# Fitting a minibinder to ribosomal protein L11 methyltransferase

The binder covered two adjoining surfaces of the 50S ribosomal protein L11 methyltransferase from Enterobacteriaceae: a set of exposed strand edges, and a largely nonpolar helical face bordered by loops.

Target sequence: MIDFGCGSGILAIAALKLGAAKAIGVDIDPQAIQASRDNAERNGVSDRLELYLPKDQPDAMKADVVVANILAGPLRELAPLISVLPVEGGLLGLSGILASQAESVCDAYAELFTLDPVRRKRRVVPHYWP

Starting binder, 86 residues: PVKLIVFEFDDDGDPDSIEIFALSKFELMQELLELFAPRYGPKKVRRIKKLIAKYYDRIKSSHPDGFDFDLDDFLDDLDEILDEDQ

Predicted structure:
């Protein structure tokens, strides 16, 4: 699994607990990388988690499952980089965007490789009041 | 071919970008659980789904002054479910 924009590492760490053999976390923020490392150690999964800044990530990085939870602008701009991370038959999950941004993001990825029909999952952020 | 899933939030309700990123992590956890669900019995899958939903609701209910999402608490609760007898 590749967690692009891993932050605290919660998604990658949860994936390892659920049964992922290995995970890779990538984040542009060095503080996020350190937090992910510390959290992985406290949860006993450090030996199955690799962490990188984008400039340091391996050239041949591939996974069956890739998630990218970053802003829509970077999702579009980094589409050539992110689109090569899934293996053939793999899964790419994009998130962290508004419904108004989704079509332009999908278009950027659809042009870069052959896709099965796009699955879009739309959610409403609920109010705090009953 | 590669399967593409896109998680998007309605613009309604004036969502904060920090809130959207946090909620997105838990939506992605639900998808990950579906991939690993065959490894578990249906009871354990339901409990993990309820756990993810519980923390999702805490993010949605948070106030600047009063909410403290503890990543350790979530991961400890997950471990308790995973360590149970089948």
């Amino acid at each position: 699994m590749i967690d692009f924009g891993c932050g605290s590492g919660i998604l990658a760490i949860a994936a390892l607990k659920l049964g992922a053999a290995k995970a890779i976390g990538v984040d542009i923020d060095p503080q996020a990388i350190q937090a992910s490392r510390d959290n992985a150690e406290r949860n006993g999964v450090s030996d199955r988690l690799e962490l990188y800044l984008p400039k340091d990530q391996p050239d041949a990085m591939k996974a069956d499952v890739v998630v990218a939870n970053i802003l829509a602008g970077p999702l579009r701009e980094l589409a050539p980089l992110i689109s090569v991370l899934p293996v053939e038959g793999g899964l790419l999950g994009l998130s962290g965007i508004l419904a108004s941004q989704a079509e332009s993001v999908c278009d950027a990825y659809a042009e870069l490789f052959t896709l099965d029909p796009v699955r879009r999952k739309r959610r409403v952020v609920p109010h705090y009041w009953p | 071919p590669v399967k593409l899933i896109v998680f998007e939030f309605d613009d309604d309700g004036d969502p904060d970008s920090i809130e959207i990123f946090a909620l997105s992590k838990f939506e992605l956890m639900q998808e990950l659980l579906e991939l690993f669900a065959p490894r578990y019995g249906p009871k354990k899958v339901r409990r993990i789904k309820k756990l993810i939903a519980k923390y999702y609701d805490r993010i949605k209910s948070s106030h600047p002054d009063g909410f403290d999402f503890d990543l350790d608490d979530f991961l400890d609760d997950l471990d308790e479910i995973l360590d149970e007898d089948q």

The binder's opening strand paired with target strands around Leu92 and Arg119. Its first helix crossed target Leu11 and Asn69, and its third lay against target Ile10 and Lys17. All structures and outcomes here were computed rather than measured, so real binding may differ.

Each round altered the current lead, the best design so far, and its substitutions were carried forward only if predicted binding improved.

## Round 1

Valine went in place of Leu4, which touched target Leu92, Leu94, Leu115 and Val118, and glutamine in place of Asp72, which formed a salt bridge with target Arg42. With both, the complex was predicted to be about as stable as before.

Val4 rested on target Leu92 and Phe113, while Gln72 stayed against target Arg42 and hydrogen-bonded to Asn43. The new contacts may have offset those lost.

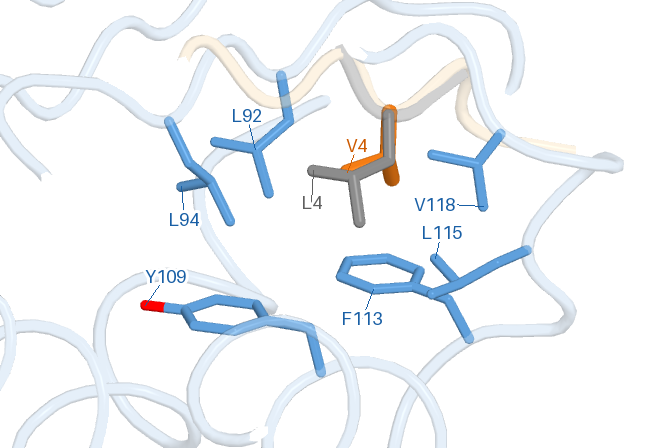
Valine in place of Leu4 near target Leu92 and Phe113, with the old side chain gray, the new one orange and target residues blue. These views use one predicted model apiece and draw its polar contacts as dashes; the discussion ignores those that don't recur across predictions.

## Round 2

This round put methionine in place of Asp68, which had no lasting target contact, and phenylalanine in place of binder Leu71, which touched target Ile10 and Asn39. The predicted effect on binding was neutral.

Met68 found no partner, and Phe71 kept only target Ile10, so the added bulk apparently contributed little.

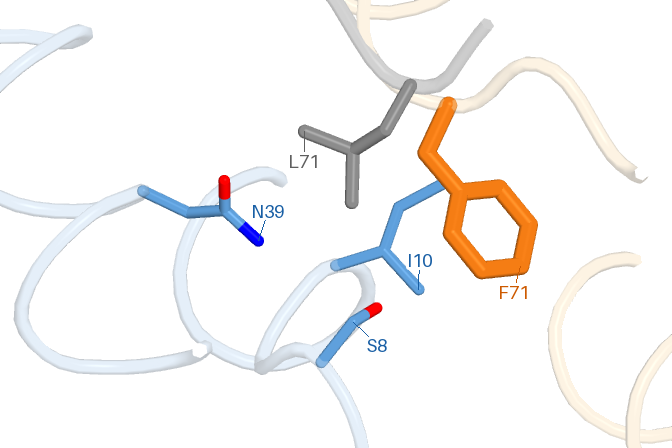
Phenylalanine in place of binder Leu71, near target Ile10 and Asn39.

## Round 3

Lysine was evaluated in place of Leu23, which touched target Val125, along with alanine in place of Leu71 and isoleucine in place of Phe74, both neighbors of target Ile10. This binder was expected to bind about as strongly as the current lead.

Lys23 only grazed the target, but Ala71 and Ile74 still reached target Ile10, suggesting that this contact tolerated smaller side chains.

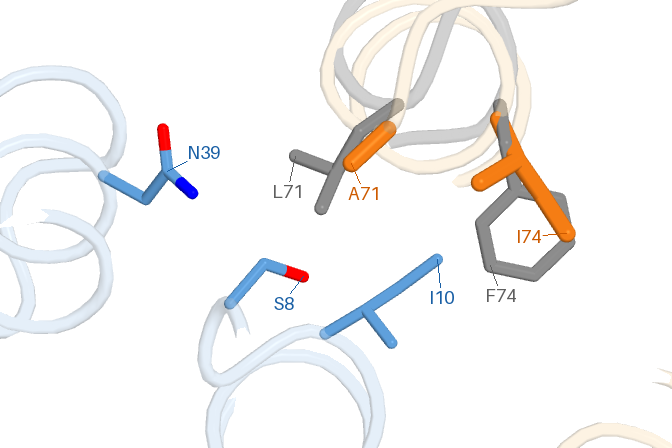
Alanine in place of binder Leu71 and isoleucine in place of Phe74, near target Ile10.

## Round 4

Leucine went in place of Phe21, which lay on target Asn69, Ile70, Leu71 and Gly96, and phenylalanine in place of Leu75, which touched target Ile13, Lys17 and Asn43. The binder ended up with better predicted binding and became the current lead.

Leu21 preserved most of the old contacts, while Phe75 added target Ile10 and Ala14. Its broad ring plausibly covered the nonpolar helical face more fully, although neither substitution was tested alone.

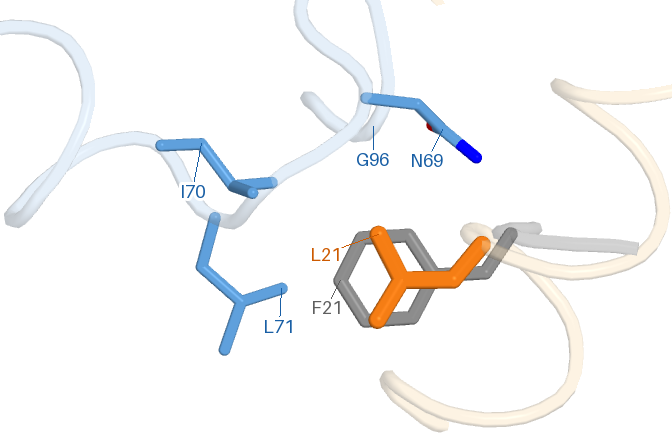
Leucine in place of Phe21, near target Asn69, Ile70, Leu71 and Gly96.

## Round 5

Valine went in place of Lys3, whose backbone paired with target Gly90 and Leu92. With it came glutamate in place of Asp11 and lysine in place of Pro15, where both old residues touched target Leu98. In the model, these made the binder far less sticky toward the target.

The binder shifted: Val3 now paired with target Ile97 and Phe7 with target Leu92, while Glu11 and Lys15 made little or no contact. The strand had apparently slid out of register, though no single substitution could be blamed.

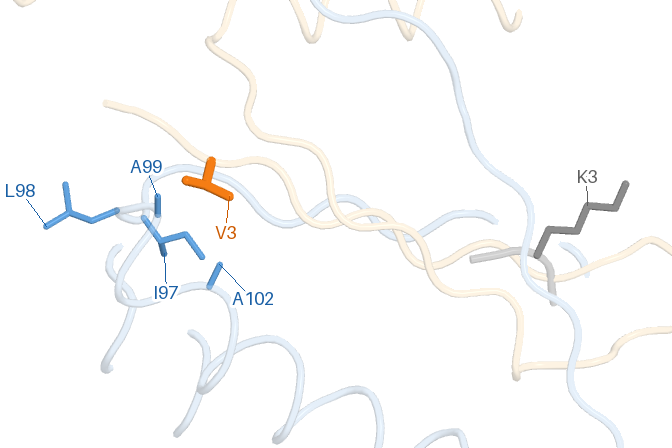
Valine in place of Lys3 near target Ile97 and Ala99, with the old binder overlaid on the new pose.

## Round 6

Serine was tried in place of Pro1, which bonded to target Gly89, and valine in place of Phe9, which leaned on target Arg123. Against the current lead, the prediction was a likely tie.

Ser1 added a hydrogen bond to target Glu88. Val9 lost the arginine contact but kept its backbone bonds to target Ile97 and Ala99, which may have mattered more than the ring.

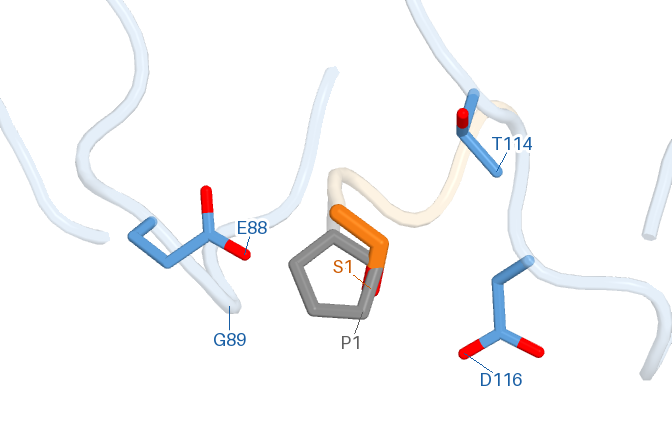
Serine in place of Pro1, near target Glu88 and Gly89.

## Round 7

Lysine went in place of Leu21, which lay on target Asn69, Ile70 and Leu71, and tyrosine in place of Phe75, which covered the target helix around Ala14. With these, the complex was predicted to be less stable.

Lys21 merely brushed target Asn69, and Tyr75 lost target Ala14. Charges and hydroxyl groups are costly to bury without partners, so either could have suited these nonpolar contacts poorly.

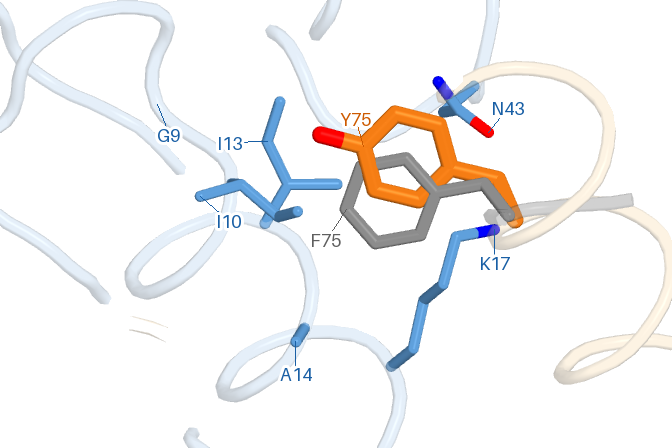
Tyrosine in place of Phe75, near target Ile10, Ile13, Ala14 and Lys17.

## Round 8

The strand received arginine in place of Lys3, valine in place of Leu4 and alanine in place of Glu8. Lys3 had paired with target Gly90 and Leu92, Leu4 with target Arg119, and Glu8 with target Lys121 and Arg123, besides forming salt bridges to target Arg120 and Arg122. The predicted effect was favorable, and this design became the current lead.

Arg3 formed a salt bridge with target Asp116. Backbone pairing also moved, Val4 to target Asp116 and Ala8 to target Arg119 and Lys121. Smaller side chains may have let that target strand settle into a better register, but the credit belonged to the set.

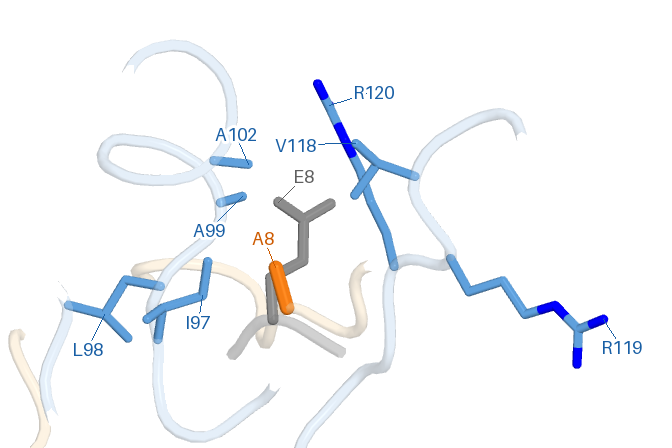
Alanine in place of Glu8, near target Ile97, Arg119 and Arg120.

## Round 9

Isoleucine was evaluated in place of Met29, which touched target Ile10, Leu11 and Ala14, with methionine in place of the unengaged Asp68 and glutamine in place of Asp72, the partner of target Arg42. Computed binding roughly matched the current lead's.

Ile29 lost only target Leu11, Met68 stayed free, and Gln72 again bonded to target Asn43. Isoleucine probably preserved enough nonpolar coverage.

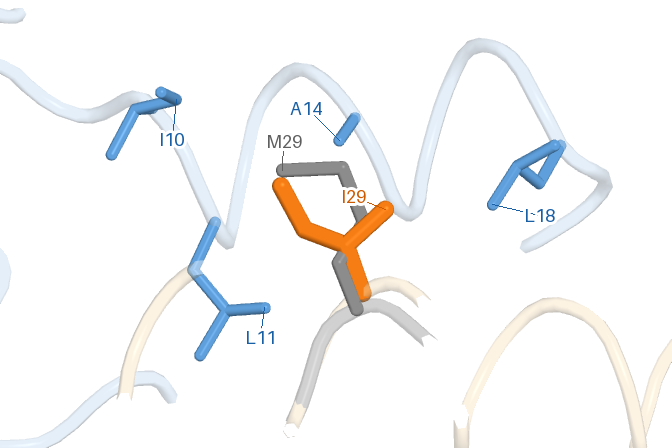
Isoleucine in place of Met29, near target Ile10, Leu11 and Ala14.

## Round 10

Alanine went in place of Phe7, which rested on target Ser95 and Arg119, and phenylalanine in place of binder Leu71, which touched target Ile10. The binder ended up with worse predicted binding.

Ala7 kept only its backbone bond to target Leu94. Phe71 spread across the target around Ile10, which binder Phe74 no longer reached. Lost strand packing, a disturbed third helix or both could have been responsible.

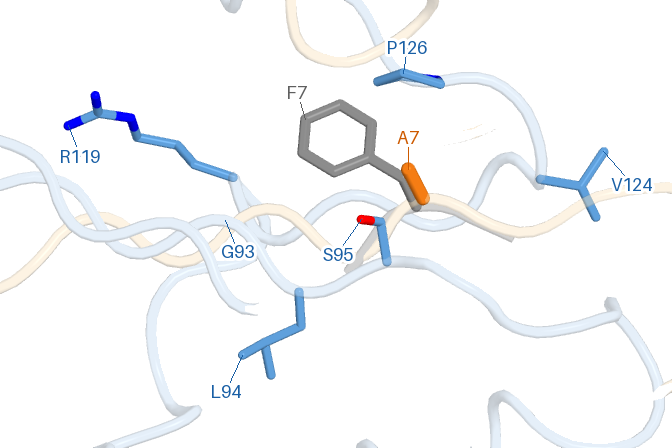
Alanine in place of Phe7, near target Leu94, Ser95 and Arg119.

## Round 11

This round put asparagine in place of Lys25, which bonded to the backbone of target Gly5 and Cys6, and methionine in place of the unengaged Asp68. They left the modelled binder about as sticky as before.

Asn25 touched target Ile10 and Leu11 and hydrogen-bonded to Asn69, apparently an even trade. Met68 again had no partner.

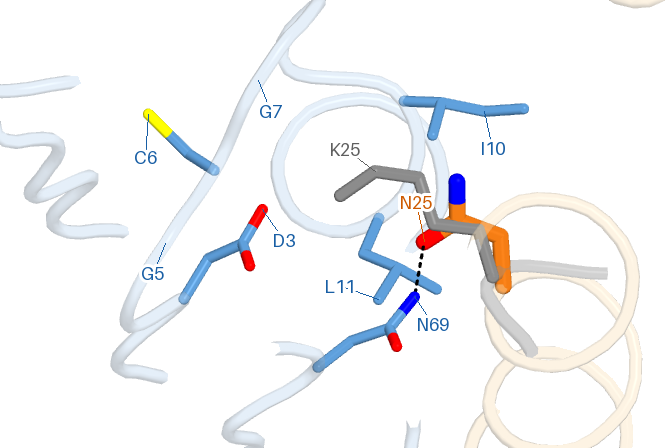
Asparagine in place of Lys25, near target Gly5, Cys6 and Asn69.

## Round 12

Asparagine in place of Lys25 and methionine in place of Asp68 returned, joined by alanine in place of Phe7, the ring against target Ser95 and Arg119. The trio likely tied the current lead on predicted binding.

Asn25 repeated its contacts, and Ala7 gained a backbone hydrogen bond to target Ser95. The ring thus seemed dispensable here, suggesting that the loss in round 10 depended on context.

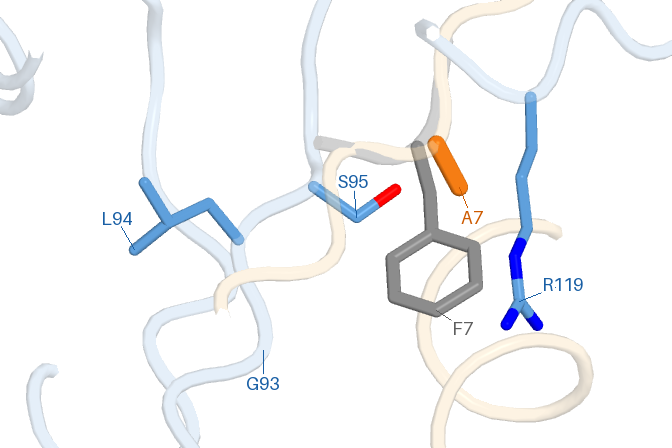
Alanine in place of Phe7, near target Gly93, Leu94 and Ser95.

## Round 13

Serine went in place of Pro1, methionine in place of Phe9 and asparagine in place of Asp79. Pro1 had bonded to target Gly89, Phe9 had touched target Lys121 and Arg123, and Asp79 had formed a salt bridge with target Lys17. The complex was expected to remain about as stable.

Ser1 again reached target Glu88, Met9 kept just the backbone pairing, and Asn79 hydrogen-bonded to target Lys17, apparently an adequate replacement for the charge pair.

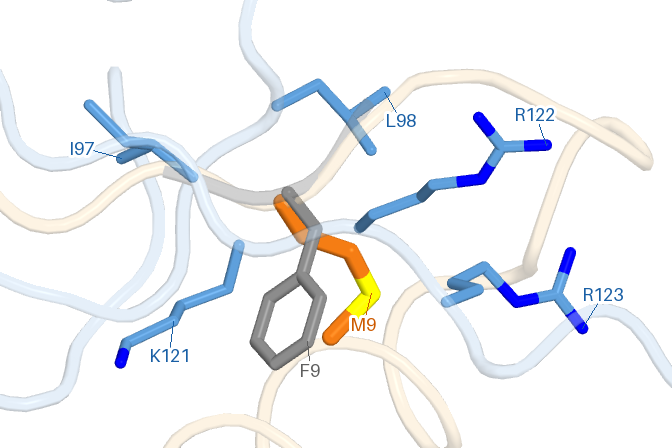
Methionine in place of Phe9, near target Ile97, Lys121 and Arg123.

## Round 14

Serine in place of Pro1 came with glutamate in place of Asp11, which bonded to target Ala99 and Ser100, and tyrosine in place of Pro15, which touched target Leu98 and Arg123. The computed effect on binding was neutral.

Ser1 held the bond to target Gly89, Glu11 lost steady contact, and Tyr15 only skimmed target Arg123. The lost loop contacts probably contributed little.

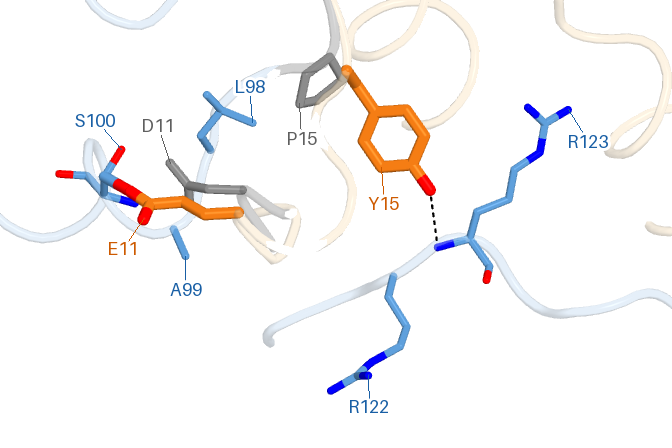
Glutamate in place of Asp11 and tyrosine in place of Pro15, near target Leu98, Ser100 and Arg123.

## Round 15

Asparagine was evaluated in place of Pro1, threonine in place of Ser24 and glutamine in place of Phe67. Pro1 had bonded to target Gly89 and Ser24 to the backbone of target Gly96, while Phe67 had grazed target Ser8. This binder was predicted to bind more weakly than the current lead.

Asn1 added a bond to target Glu88, and Gln67 made no lasting contact. Thr24 pressed on target Asn69, Ser95 and Gly96 without serine's hydrogen bond. Its extra methyl may have crowded the site, though the other substitutions could have contributed.

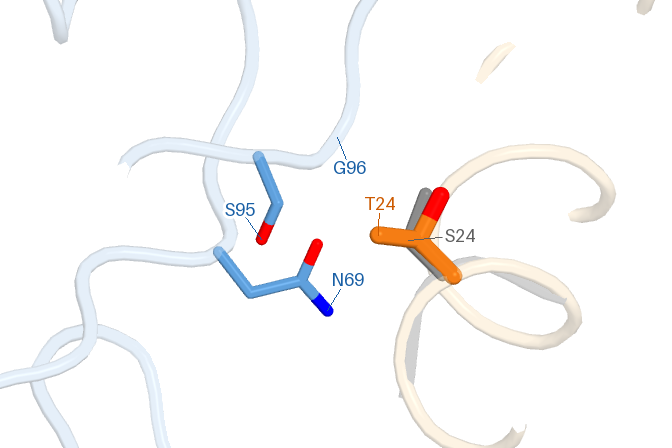
Threonine in place of Ser24, near target Asn69, Ser95 and Gly96.

## Round 16

Tryptophan went in place of Phe9, which touched target Lys121 and Arg123, and methionine in place of Tyr40, which touched and hydrogen-bonded to target Leu18. Predicted binding ended up about where it had been.

Trp9 retained the backbone pairing and target Lys121, while Met40 lay on target Leu18 without the hydrogen bond. Position 9 again seemed tolerant of size.

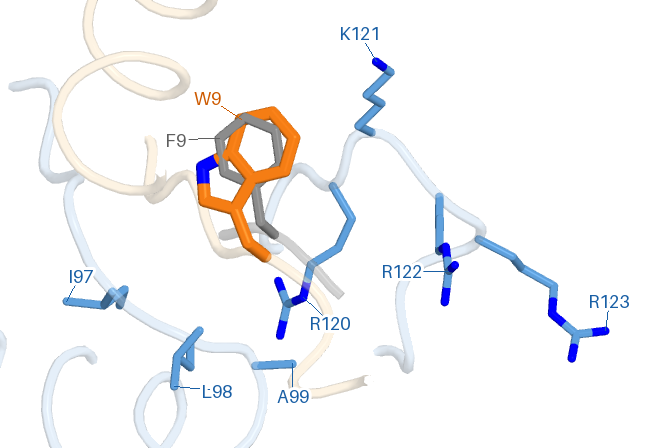
Tryptophan in place of Phe9, near target Ile97, Ala99 and Lys121.

## Round 17

This round put lysine in place of Leu32, which touched target Met1 and Leu11, and valine in place of Ile48, which grazed target Leu18. They rendered the modelled binder less sticky.

Lys32 kept only target Met1, Val48 lost contact, and binder Leu28, Met29 and Leu35 each lost a partner. A charge in this nonpolar face plausibly loosened the helix's fit, although lysine was not tested alone.

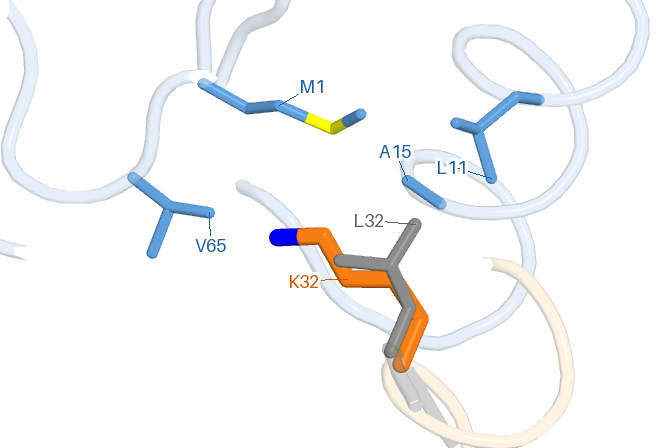
Lysine in place of Leu32, near target Met1, Leu11, Ala15 and Val65.

## Round 18

Asparagine went in place of Val2, threonine in place of Val4 and histidine in place of Phe9. Together the valines had covered target Pro86, Leu92, Phe113 and Leu115, while Phe9 had touched target Lys121 and Arg123. Against the current lead, the prediction was a likely loss.

Asn2 left target Pro86 and bonded to Gly89 and Gly90, Thr4 touched only target Leu94, and His9 kept the backbone pairing. Since position 9 had tolerated other residues, polarity at positions 2 and 4 seemed the likelier cause.

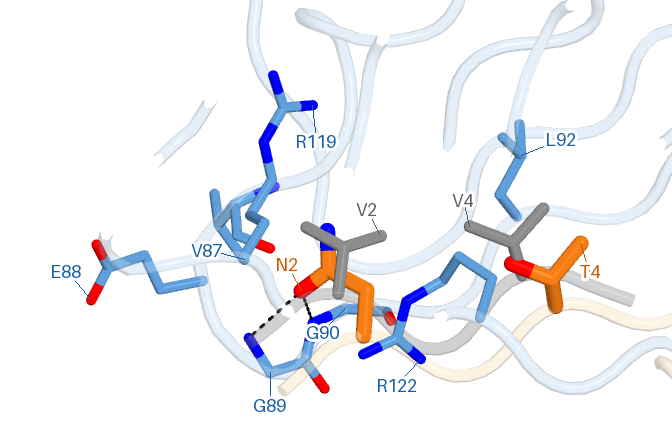
Asparagine in place of Val2 and threonine in place of Val4, near target Gly89, Gly90 and Leu92.

## Round 19

Lysine went in place of Arg3, which formed a salt bridge with target Asp116, and asparagine in place of Ala53, which touched target His127. The complex was predicted to be about as stable as before.

Lys3 touched target Asp116 without the salt bridge, and Asn53 lost contact. That bridge therefore seemed unlikely to explain the gain in round 8 by itself.

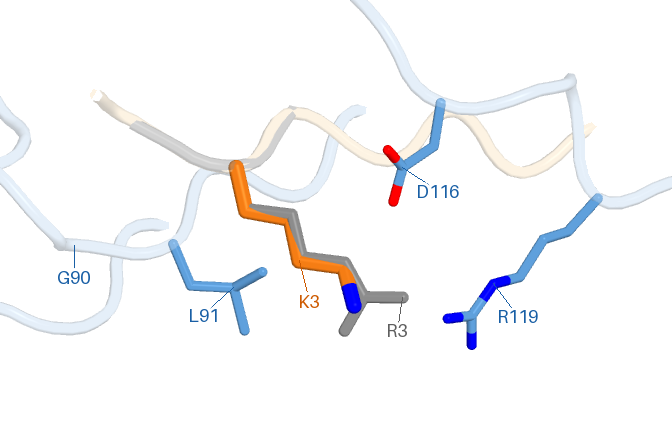
Lysine in place of Arg3, near target Asp116 and Arg119.

## What this target wants from a binder

The best design by predicted binding came from round 8. It carried Arg3, Val4 and Ala8, together with Leu21 and Phe75 from round 4.

Final binder: PVRVIVFAFDDDGDPDSIEILALSKFELMQELLELFAPRYGPKKVRRIKKLIAKYYDRIKSSHPDGFDFDLDDFFDDLDEILDEDQ

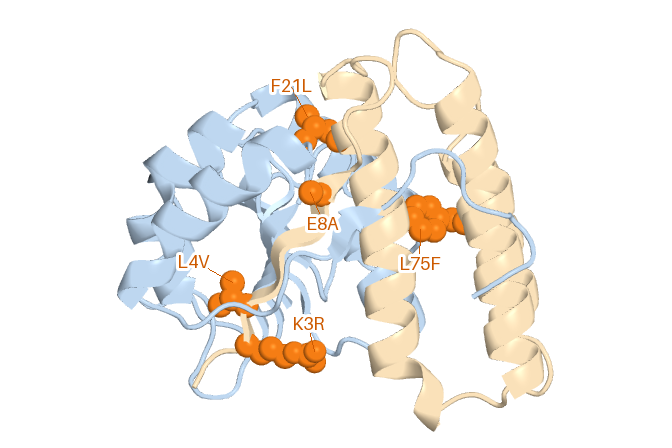
The final complex, with the target pale blue, the binder pale orange and side chains that differ from the start as orange spheres.

The predictions favored an opening strand paired with target backbone on both sides, with nonpolar residues at binder positions 2 and 4, arginine or lysine at 3, and alanine at 8 in combination with valine at 4. On the binder's helices, they favored leucine at 21 against the target's Ile70 loop, a small hydrogen-bonding serine at 24, leucine at 32 against target Leu11, and phenylalanine at 75 across target Ile10 and Ala14. Binder positions 1, 9, 25, 68 and 72 appeared more forgiving.

The predictions disfavored designs with lysine at 21 or 32, polar residues at 2 and 4, threonine at 24, tyrosine at 75, or alanine at 7 together with phenylalanine at 71. Because substitutions came in groups, these individual preferences remained inferences. The largest predicted loss accompanied a slide of the binder's strand away from its original partners, which made that slide the main thing to avoid.